Student: The target is a YokE-like PH domain-containing protein from Nitrososphaeraceae.

Target sequence: MTLNDFLLPVENVKFYGKCPVEYSGKKYKLLLTDRRIILFAKRGHIHKSNDIVSERLDTLHGLEYSEKGFLLRKAKICIQGTEKLEIHGPVSELKILFSSAQKLVNLH

Starting minibinder: GPYIELEGVKIELFDKELEKDYSKLVKIGNKIYKIRPDENNPDYVIVEGYDIKKPDEKTKILLKIKQ

Backbone model:
Amino acid sequence: MTLNDFLLPVENVKFYGKCPVEYSGKKYKLLLTDRRIILFAKRGHIHKSNDIVSERLDTLHGLEYSEKGFLLRKAKICIQGTEKLEIHGPVSELKILFSSAQKLVNLH
Amino acid sequence: GPYIELEGVKIELFDKELEKDYSKLVKIGNKIYKIRPDENNPDYVIVEGYDIKKPDEKTKILLKIKQ
């Protein structure tokens, strides 16, 4: 199964992360669509499975972006949707996620 | 009236503070927050914050306004 099998027929990808991000101690690929923020990973060695975590943009209560450090800066996004998701990763990935998601909440 | 929650603190937003050209400054502990309406999304505010004691930290928050 591919990631495309999990997208809705009319769901369009707006941002596909280049670097892994971290959620609950596990690494994921980051994806933003016109509908959701998606964390995706394939797990396992012999019995491979899809690990998918997502939050809808239309139920988003808040999106917090922070960064810290002087030379090696790291970023965090807290997604306040139906659940509270805390994601850690590179500034280059998470800053783009924040700005892109801000634009997309406007479409609903 | 309209409000947001920031670090567990309820912050009321008066009509003037929801206008396009206005912003509100709030201090919570060592953090200073500037709250302004999102020009492109009237249901949200943008909050930019920094910690006086942690100059390397920057925070930006998109928050839905509650009624």

Tutor: Every structure and change in binding discussed here is a computational prediction, not an experimental observation.

Student: The first trial changes the binder's N to Q at position 40, Y to P at 44 and L to I at 62. N40 grazes target N106, while Y44 touches target V105 and hydrogen-bonds to the target's L60 backbone. L62 pairs its backbone with target L63 and rests against target F98, Q102 and V105. What happens?

Tutor: Predicted affinity decreases sharply, and no reliable pose emerges. Proline lacks a backbone NH and may disrupt its strand, but any of these mutations could contribute. The starting design remains the template, our best so far.

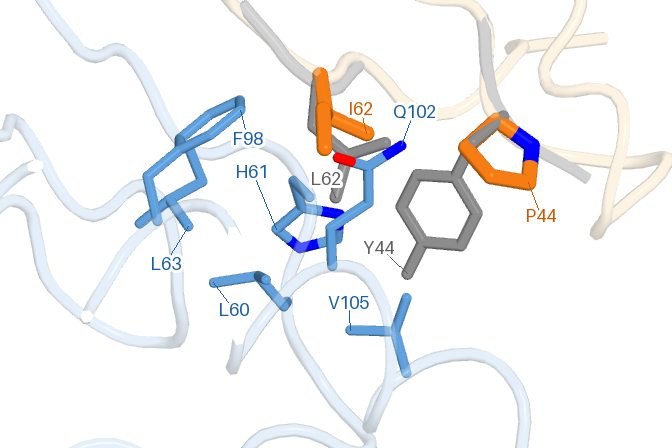
L62I and Y44P overlaid on the earlier pose near target L60, F98, Q102 and V105, with old side chains gray, new ones orange and target residues blue. Only one of the repeated predictions is pictured each time, with dashes for its possible hydrogen bonds; the discussion ignores those that don't recur across predictions.

Student: What about T to W at position 59, a strand residue lying against target E64 and S66?

Tutor: It is predicted to bind far worse, with no dependable placement. Tryptophan may be too bulky where the two proteins' strands meet.

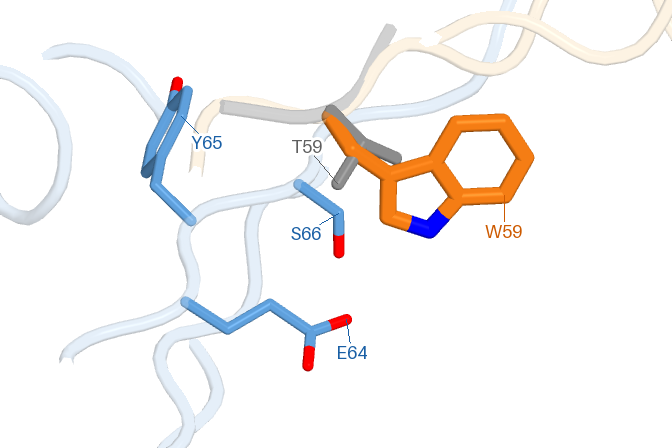
T59W beside target E64, Y65 and S66.

Student: Next come E to K at position 39, Y to F at 44 and K to A at 64. E39 has no steady contact, Y44 meets target L60 and V105, and K64 lies against target H61, their backbones hydrogen-bonded.

Tutor: This one is predicted to bind better and becomes the template. F44 gives up the bond to L60 but stays against V105, A64 keeps the H61 contacts, and K39 has no steady partner. The tyrosine hydroxyl and long lysine seem dispensable, though the contacts don't explain the gain.

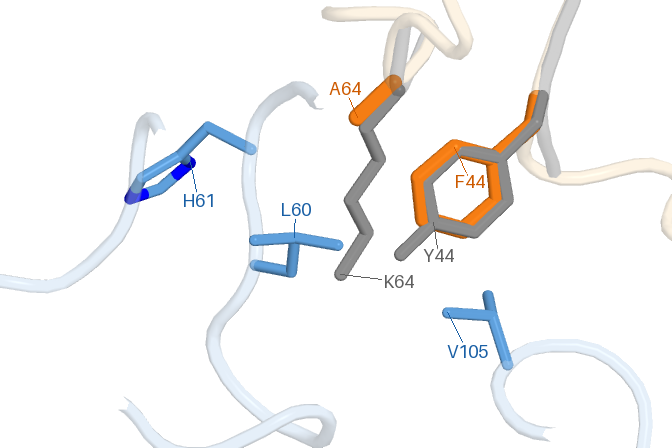
Y44F and K64A with target L60, H61 and V105.

Student: Now take F to T at position 44, D to S at 56 and T to L at 59. F44 covers target V105, and T59 meets target E64 and S66. D56, in a loop, touches target G69 and F70, hydrogen-bonds to the G69 backbone, and bonds to target R73 through its own backbone.

Tutor: The variant scores far below the template, and its position is uncertain. Several contact sites change at once, so none can be singled out.

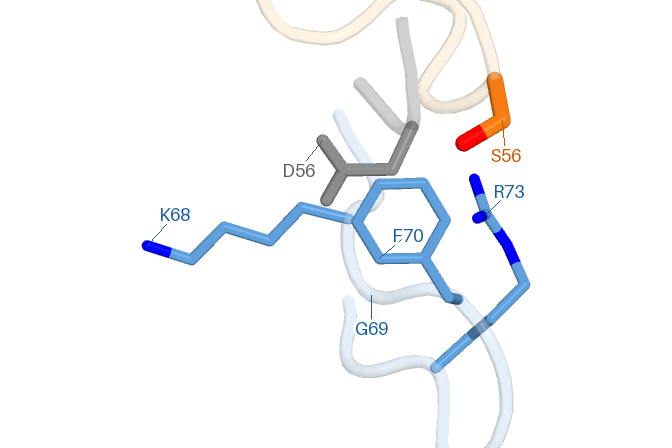
D56S overlaid on the earlier pose near target G69, F70 and R73.

Student: And N to Y at position 40 with L to Y at 63? The binder's loop residue N40 only brushes target N106, and its strand residue L63 skims target H61, G62 and Q80.

Tutor: Predicted affinity decreases greatly, without a trustworthy pose. Light contact may not mean there is room for an aromatic ring.

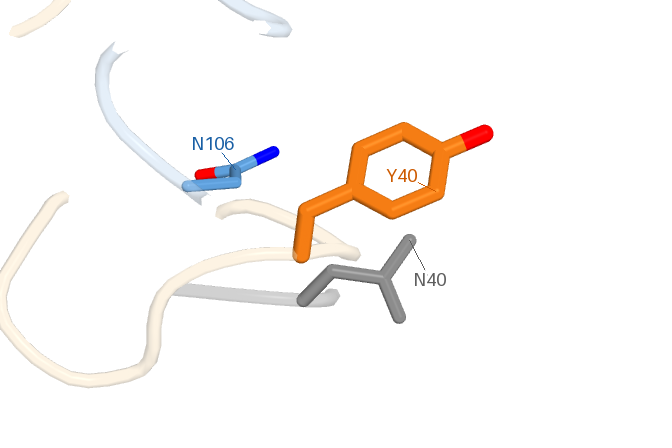
N40Y overlaid on the earlier pose beside target N106.

Student: Suppose the only mutation is D to N at position 56, the residue meeting target G69, F70 and R73.

Tutor: It is predicted to bind worse. N56 keeps the backbone bond to R73 but loses the hydrogen bond to G69 and the contact with G69 and F70. Asparagine is nearly the same size, so the carboxylate probably matters: it is a strong hydrogen-bond acceptor, and target K68 and R73 put positive charge nearby.

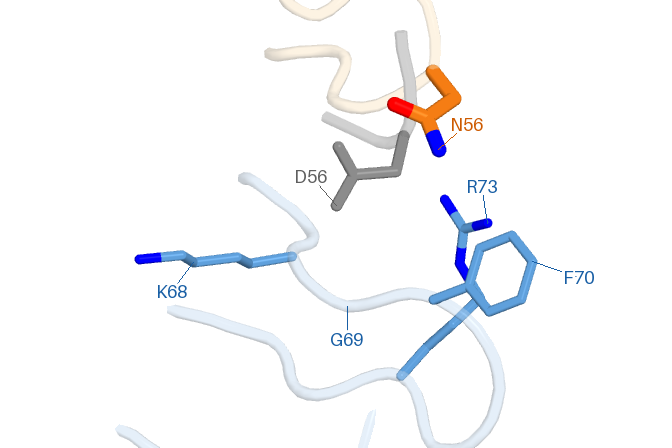
D56N with target K68, G69, F70 and R73.

Student: How about E to P at position 17, a loop residue with no lasting target contact?

Tutor: Predicted affinity is essentially unchanged, and the template stays. P17 makes no steady contact either, and this loop apparently tolerates proline.

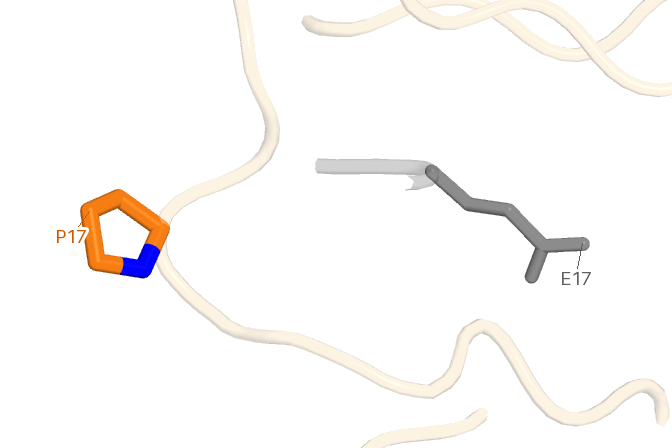
E17P with the old binder overlaid on the new pose and no target residue close enough to draw.

Student: Another trial combines D to R at position 56, K to Q at 58 and L to V at 63. D56 holds the target's G69 loop, K58 pairs its backbone with target E67, and binder L63 lightly meets target H61, G62 and Q80.

Tutor: That scores far below the template and finds no convincing pose. Reversing the charge near target K68 and R73 is a plausible cause, though the other mutations may contribute.

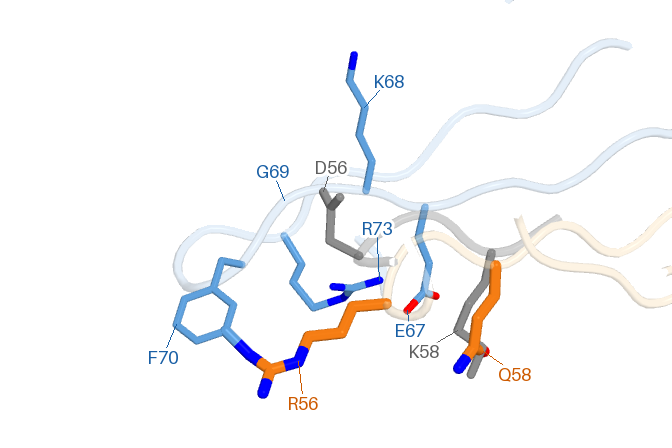
D56R and K58Q near target E67, K68, G69 and R73.

Student: What of D to P at position 38, F to G at 44 and D to W at 56? In this template, D38 grazes target Q102 and N106, F44 rests on target V105, and D56 meets target G69, F70 and R73.

Tutor: The prediction is for much worse binding, with the pose unresolved. Glycine removes the ring covering V105, tryptophan removes the carboxylate and proline constrains a loop. Any could be costly.

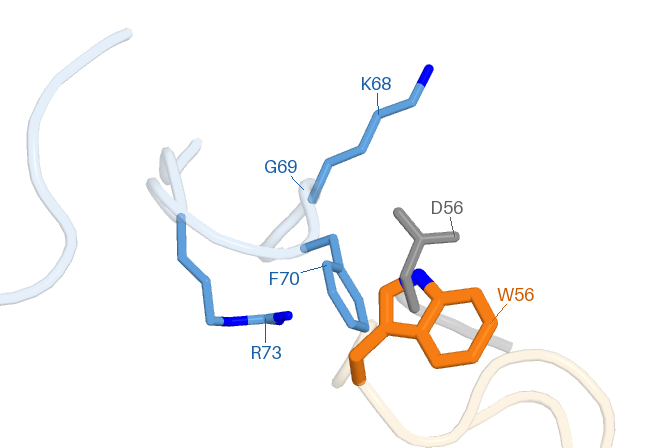
D56W near target G69, F70 and R73.

Student: Then there is E to Q at position 57, K to S at 60 and I to Y at 61. E57 touches target K68, K60 pairs with the target's Y65 backbone and leans on its F98, and I61 touches target E64.

Tutor: Predicted affinity decreases steeply. Yet all the new residues keep the same partners, so the contacts don't explain it. Serine may cover F98 less well than lysine's long carbon chain, or tyrosine may suit the strand less than isoleucine.

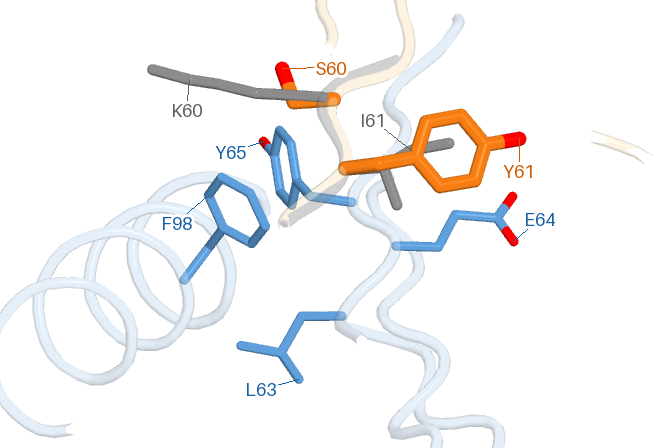
K60S and I61Y with target E64, Y65 and F98.

Student: Consider N to E at position 40 with L to F at 63. The old residues just reach target N106 and target H61, G62 and Q80, respectively.

Tutor: The pair is predicted to bind far worse, with no reliable arrangement. A ring at 63 is again suspect, but again position 40 changes too.

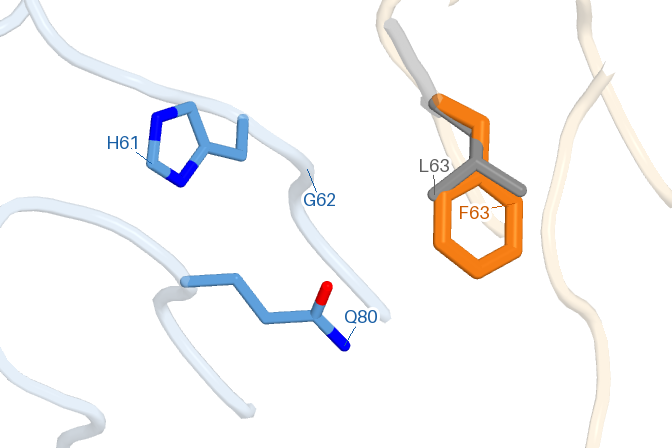
L63F near target H61, G62 and Q80.

Student: So what does L to Y at position 63 do alone, replacing the leucine that skims those target residues?

Tutor: It also scores far below the template and lacks a credible pose. This mutation is therefore enough for a large predicted loss. Since the phenylalanine and valine variants fare badly too, albeit with other mutations, leucine's particular shape may matter here.

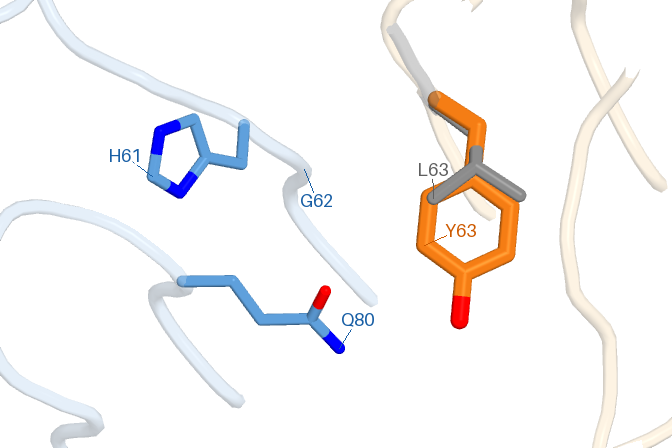
L63Y near target H61, G62 and Q80.

Student: Next is K to Y at position 58 with L to Y at 62. Their backbones pair with target E67 and L63, respectively, and L62 nestles against target F98, Q102 and V105.

Tutor: Predicted affinity decreases heavily, and the pose changes. Y58 now bonds through its backbone to target G69 and R73, while Y62 pairs with target Y65 and touches Y65 and F98. The strand has slipped two residues along the target, perhaps because tyrosine doesn't fit the leucine's site.

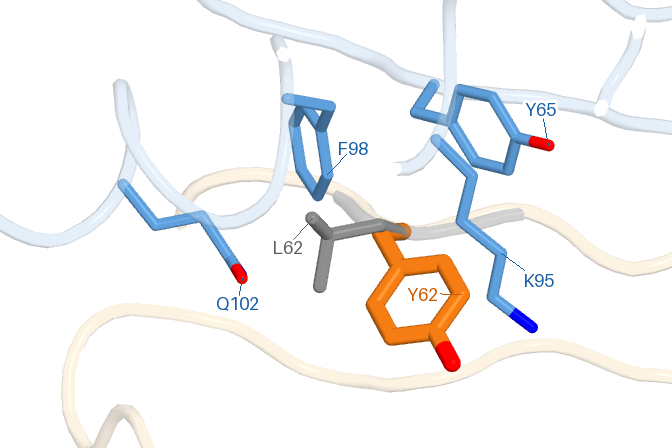
L62Y with the old binder overlaid on the new pose, near target Y65, K95, F98 and Q102.

Student: And L to A at position 62 with A to D at 64? L62 sits against the target helix at F98, Q102 and V105, and A64 pairs with target H61.

Tutor: This is predicted to bind much worse, and its placement is unclear. Alanine would leave the helix less covered, and aspartate generally favors strands poorly. Their effects can't be separated.

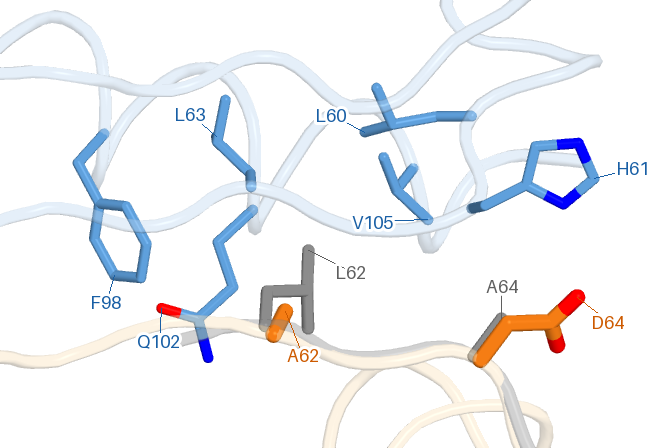
L62A and A64D overlaid on the earlier pose near target H61, F98, Q102 and V105.

Student: What about E to W at position 57, the loop residue resting against target K68?

Tutor: Predicted affinity increases, making this the new template. W57 lies against both S66 and K68 of the target, its broad ring probably covering the lysine's carbon chain. Binder P55 also gains contact with target F70, and T59 hydrogen-bonds to the target's Y65 backbone. These gains seem to outweigh binder K58 coming near the like-charged target K95.

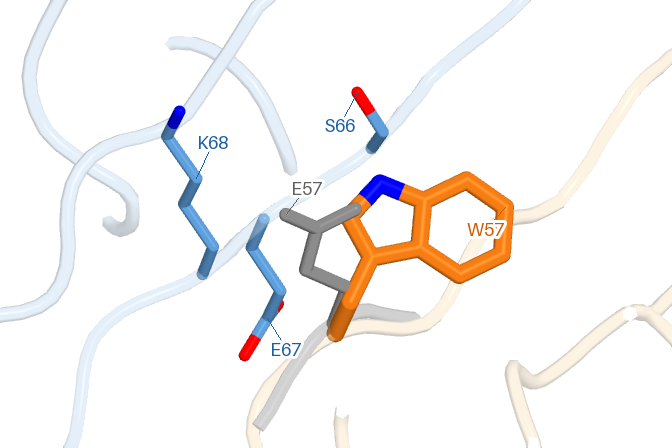
E57W with target S66, E67 and K68.

Student: Now T to R at position 59, where threonine has that bond to target Y65 and touches target S66?

Tutor: It scores far below the template. R59 forms a salt bridge with target E64 and still touches S66, but the Y65 bond disappears, and W57 loses S66 and K68. As with tryptophan here, a large side chain seems to disturb a fit that compact threonine allows.

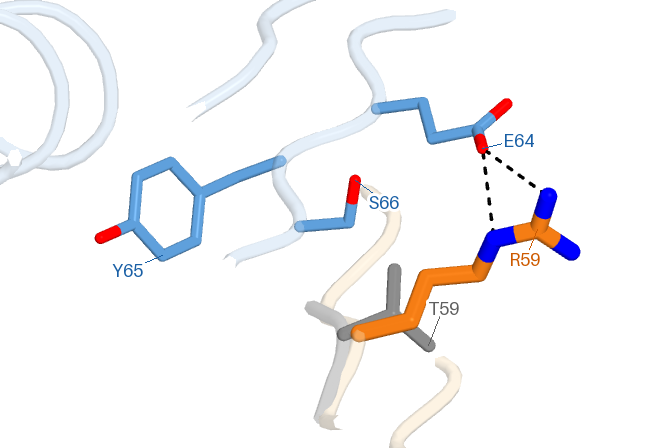
R replacing T59, beside target E64, Y65 and S66.

Student: Take D to S at position 56, I to R at 61 and L to I at 62. The originals meet the target's G69 loop, its E64, and its L63 backbone and helix, respectively.

Tutor: Binding is predicted to be far worse, with no well-defined pose. Losing the aspartate probably contributes, given the asparagine result, but the two strand mutations aren't isolated.

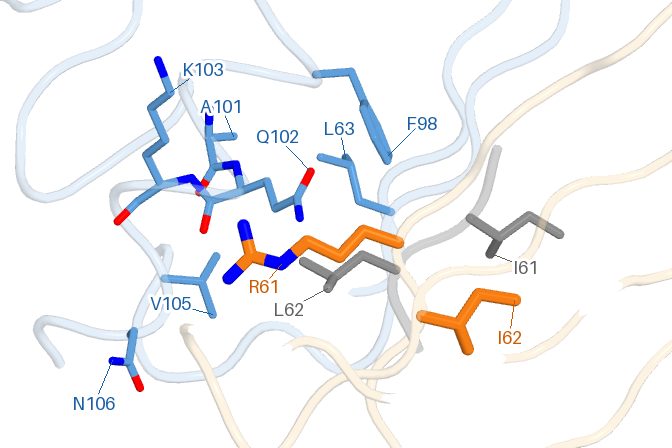
L62I and I61R overlaid on the earlier pose near target L63, F98, Q102 and V105.

Student: How about D to T at position 38 with A to Q at 64? D38 currently hydrogen-bonds to target Q102, and A64 pairs with and touches target H61.

Tutor: The variant scores above the template and replaces it. T38 drops the Q102 bond and only brushes target N106, while Q64 keeps the H61 contacts and adds a side-chain hydrogen bond to it. Glutamine's reach and polar tip may explain the gain, though T38 could share the credit.

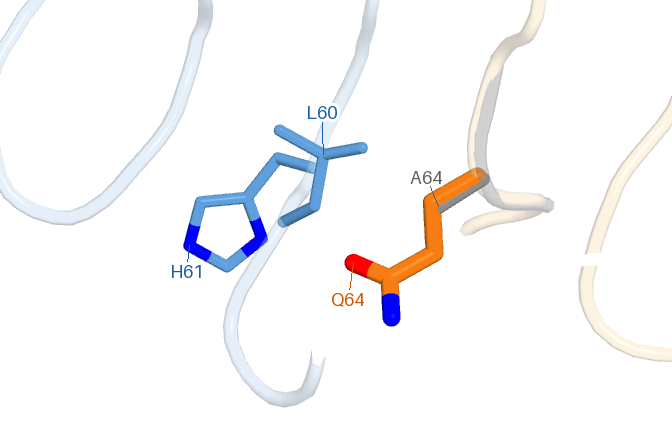
A64Q with target L60 and H61.

Student: And F to V at position 44 with I to L at 61? F44 touches target V105, and I61 touches target E64.

Tutor: Predicted affinity decreases substantially, so the template stands. Both keep their partners, but binder L62 loses target V105 and gains side-chain contact with target L63, while binder K60 hydrogen-bonds to target Q102. A smaller residue at 44 or altered branching at 61 may shift how the binder sits against the helix.

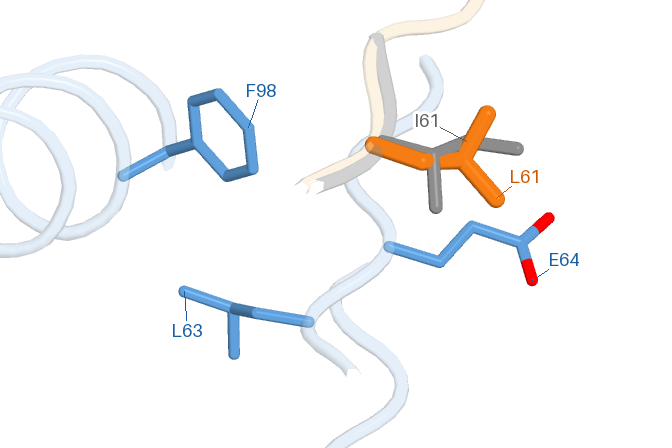
I61L with target L63, E64 and F98.

Student: Which design is best overall?

Tutor: The one carrying D to T at position 38, E to K at 39, Y to F at 44, E to W at 57 and K to Q at 64. It is predicted to bind far better than the start, with a confidently modelled interface.

Its sequence: GPYIELEGVKIELFDKELEKDYSKLVKIGNKIYKIRPTKNNPDFVIVEGYDIKKPDWKTKILLQIKQ

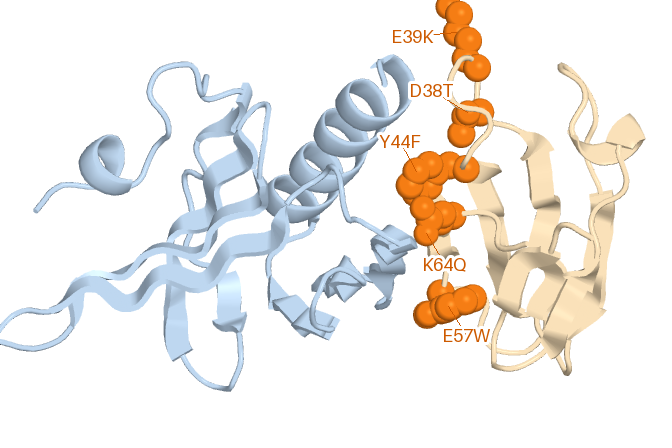
The final complex, with the target pale blue, the binder pale orange and side chains differing from the start as orange spheres.

Student: What does this target want from a binder?

Tutor: The predictions favor a strand running alongside the target's, with binder positions 58, 60, 62 and 64 pairing with target E67, Y65, L63 and H61. Hydrophobic surface should cover the neighboring target helix: leucine at 62, a ring at 44 and lysine's carbon chain at 60, although these were only changed in combinations.

Single mutations give firmer guidance. They favor aspartate at 56 for the target's G69 loop, a broad aromatic at 57 over target S66 and K68, compact threonine at 59, and leucine over tyrosine at 63. More tentatively, the predictions favor isoleucine at 61 and a polar glutamine at 64 reaching target H61. They argue against removing the carboxylate at 56, placing bulky residues at 59 or rings at 63, and trading a close fit between the strands for a salt bridge.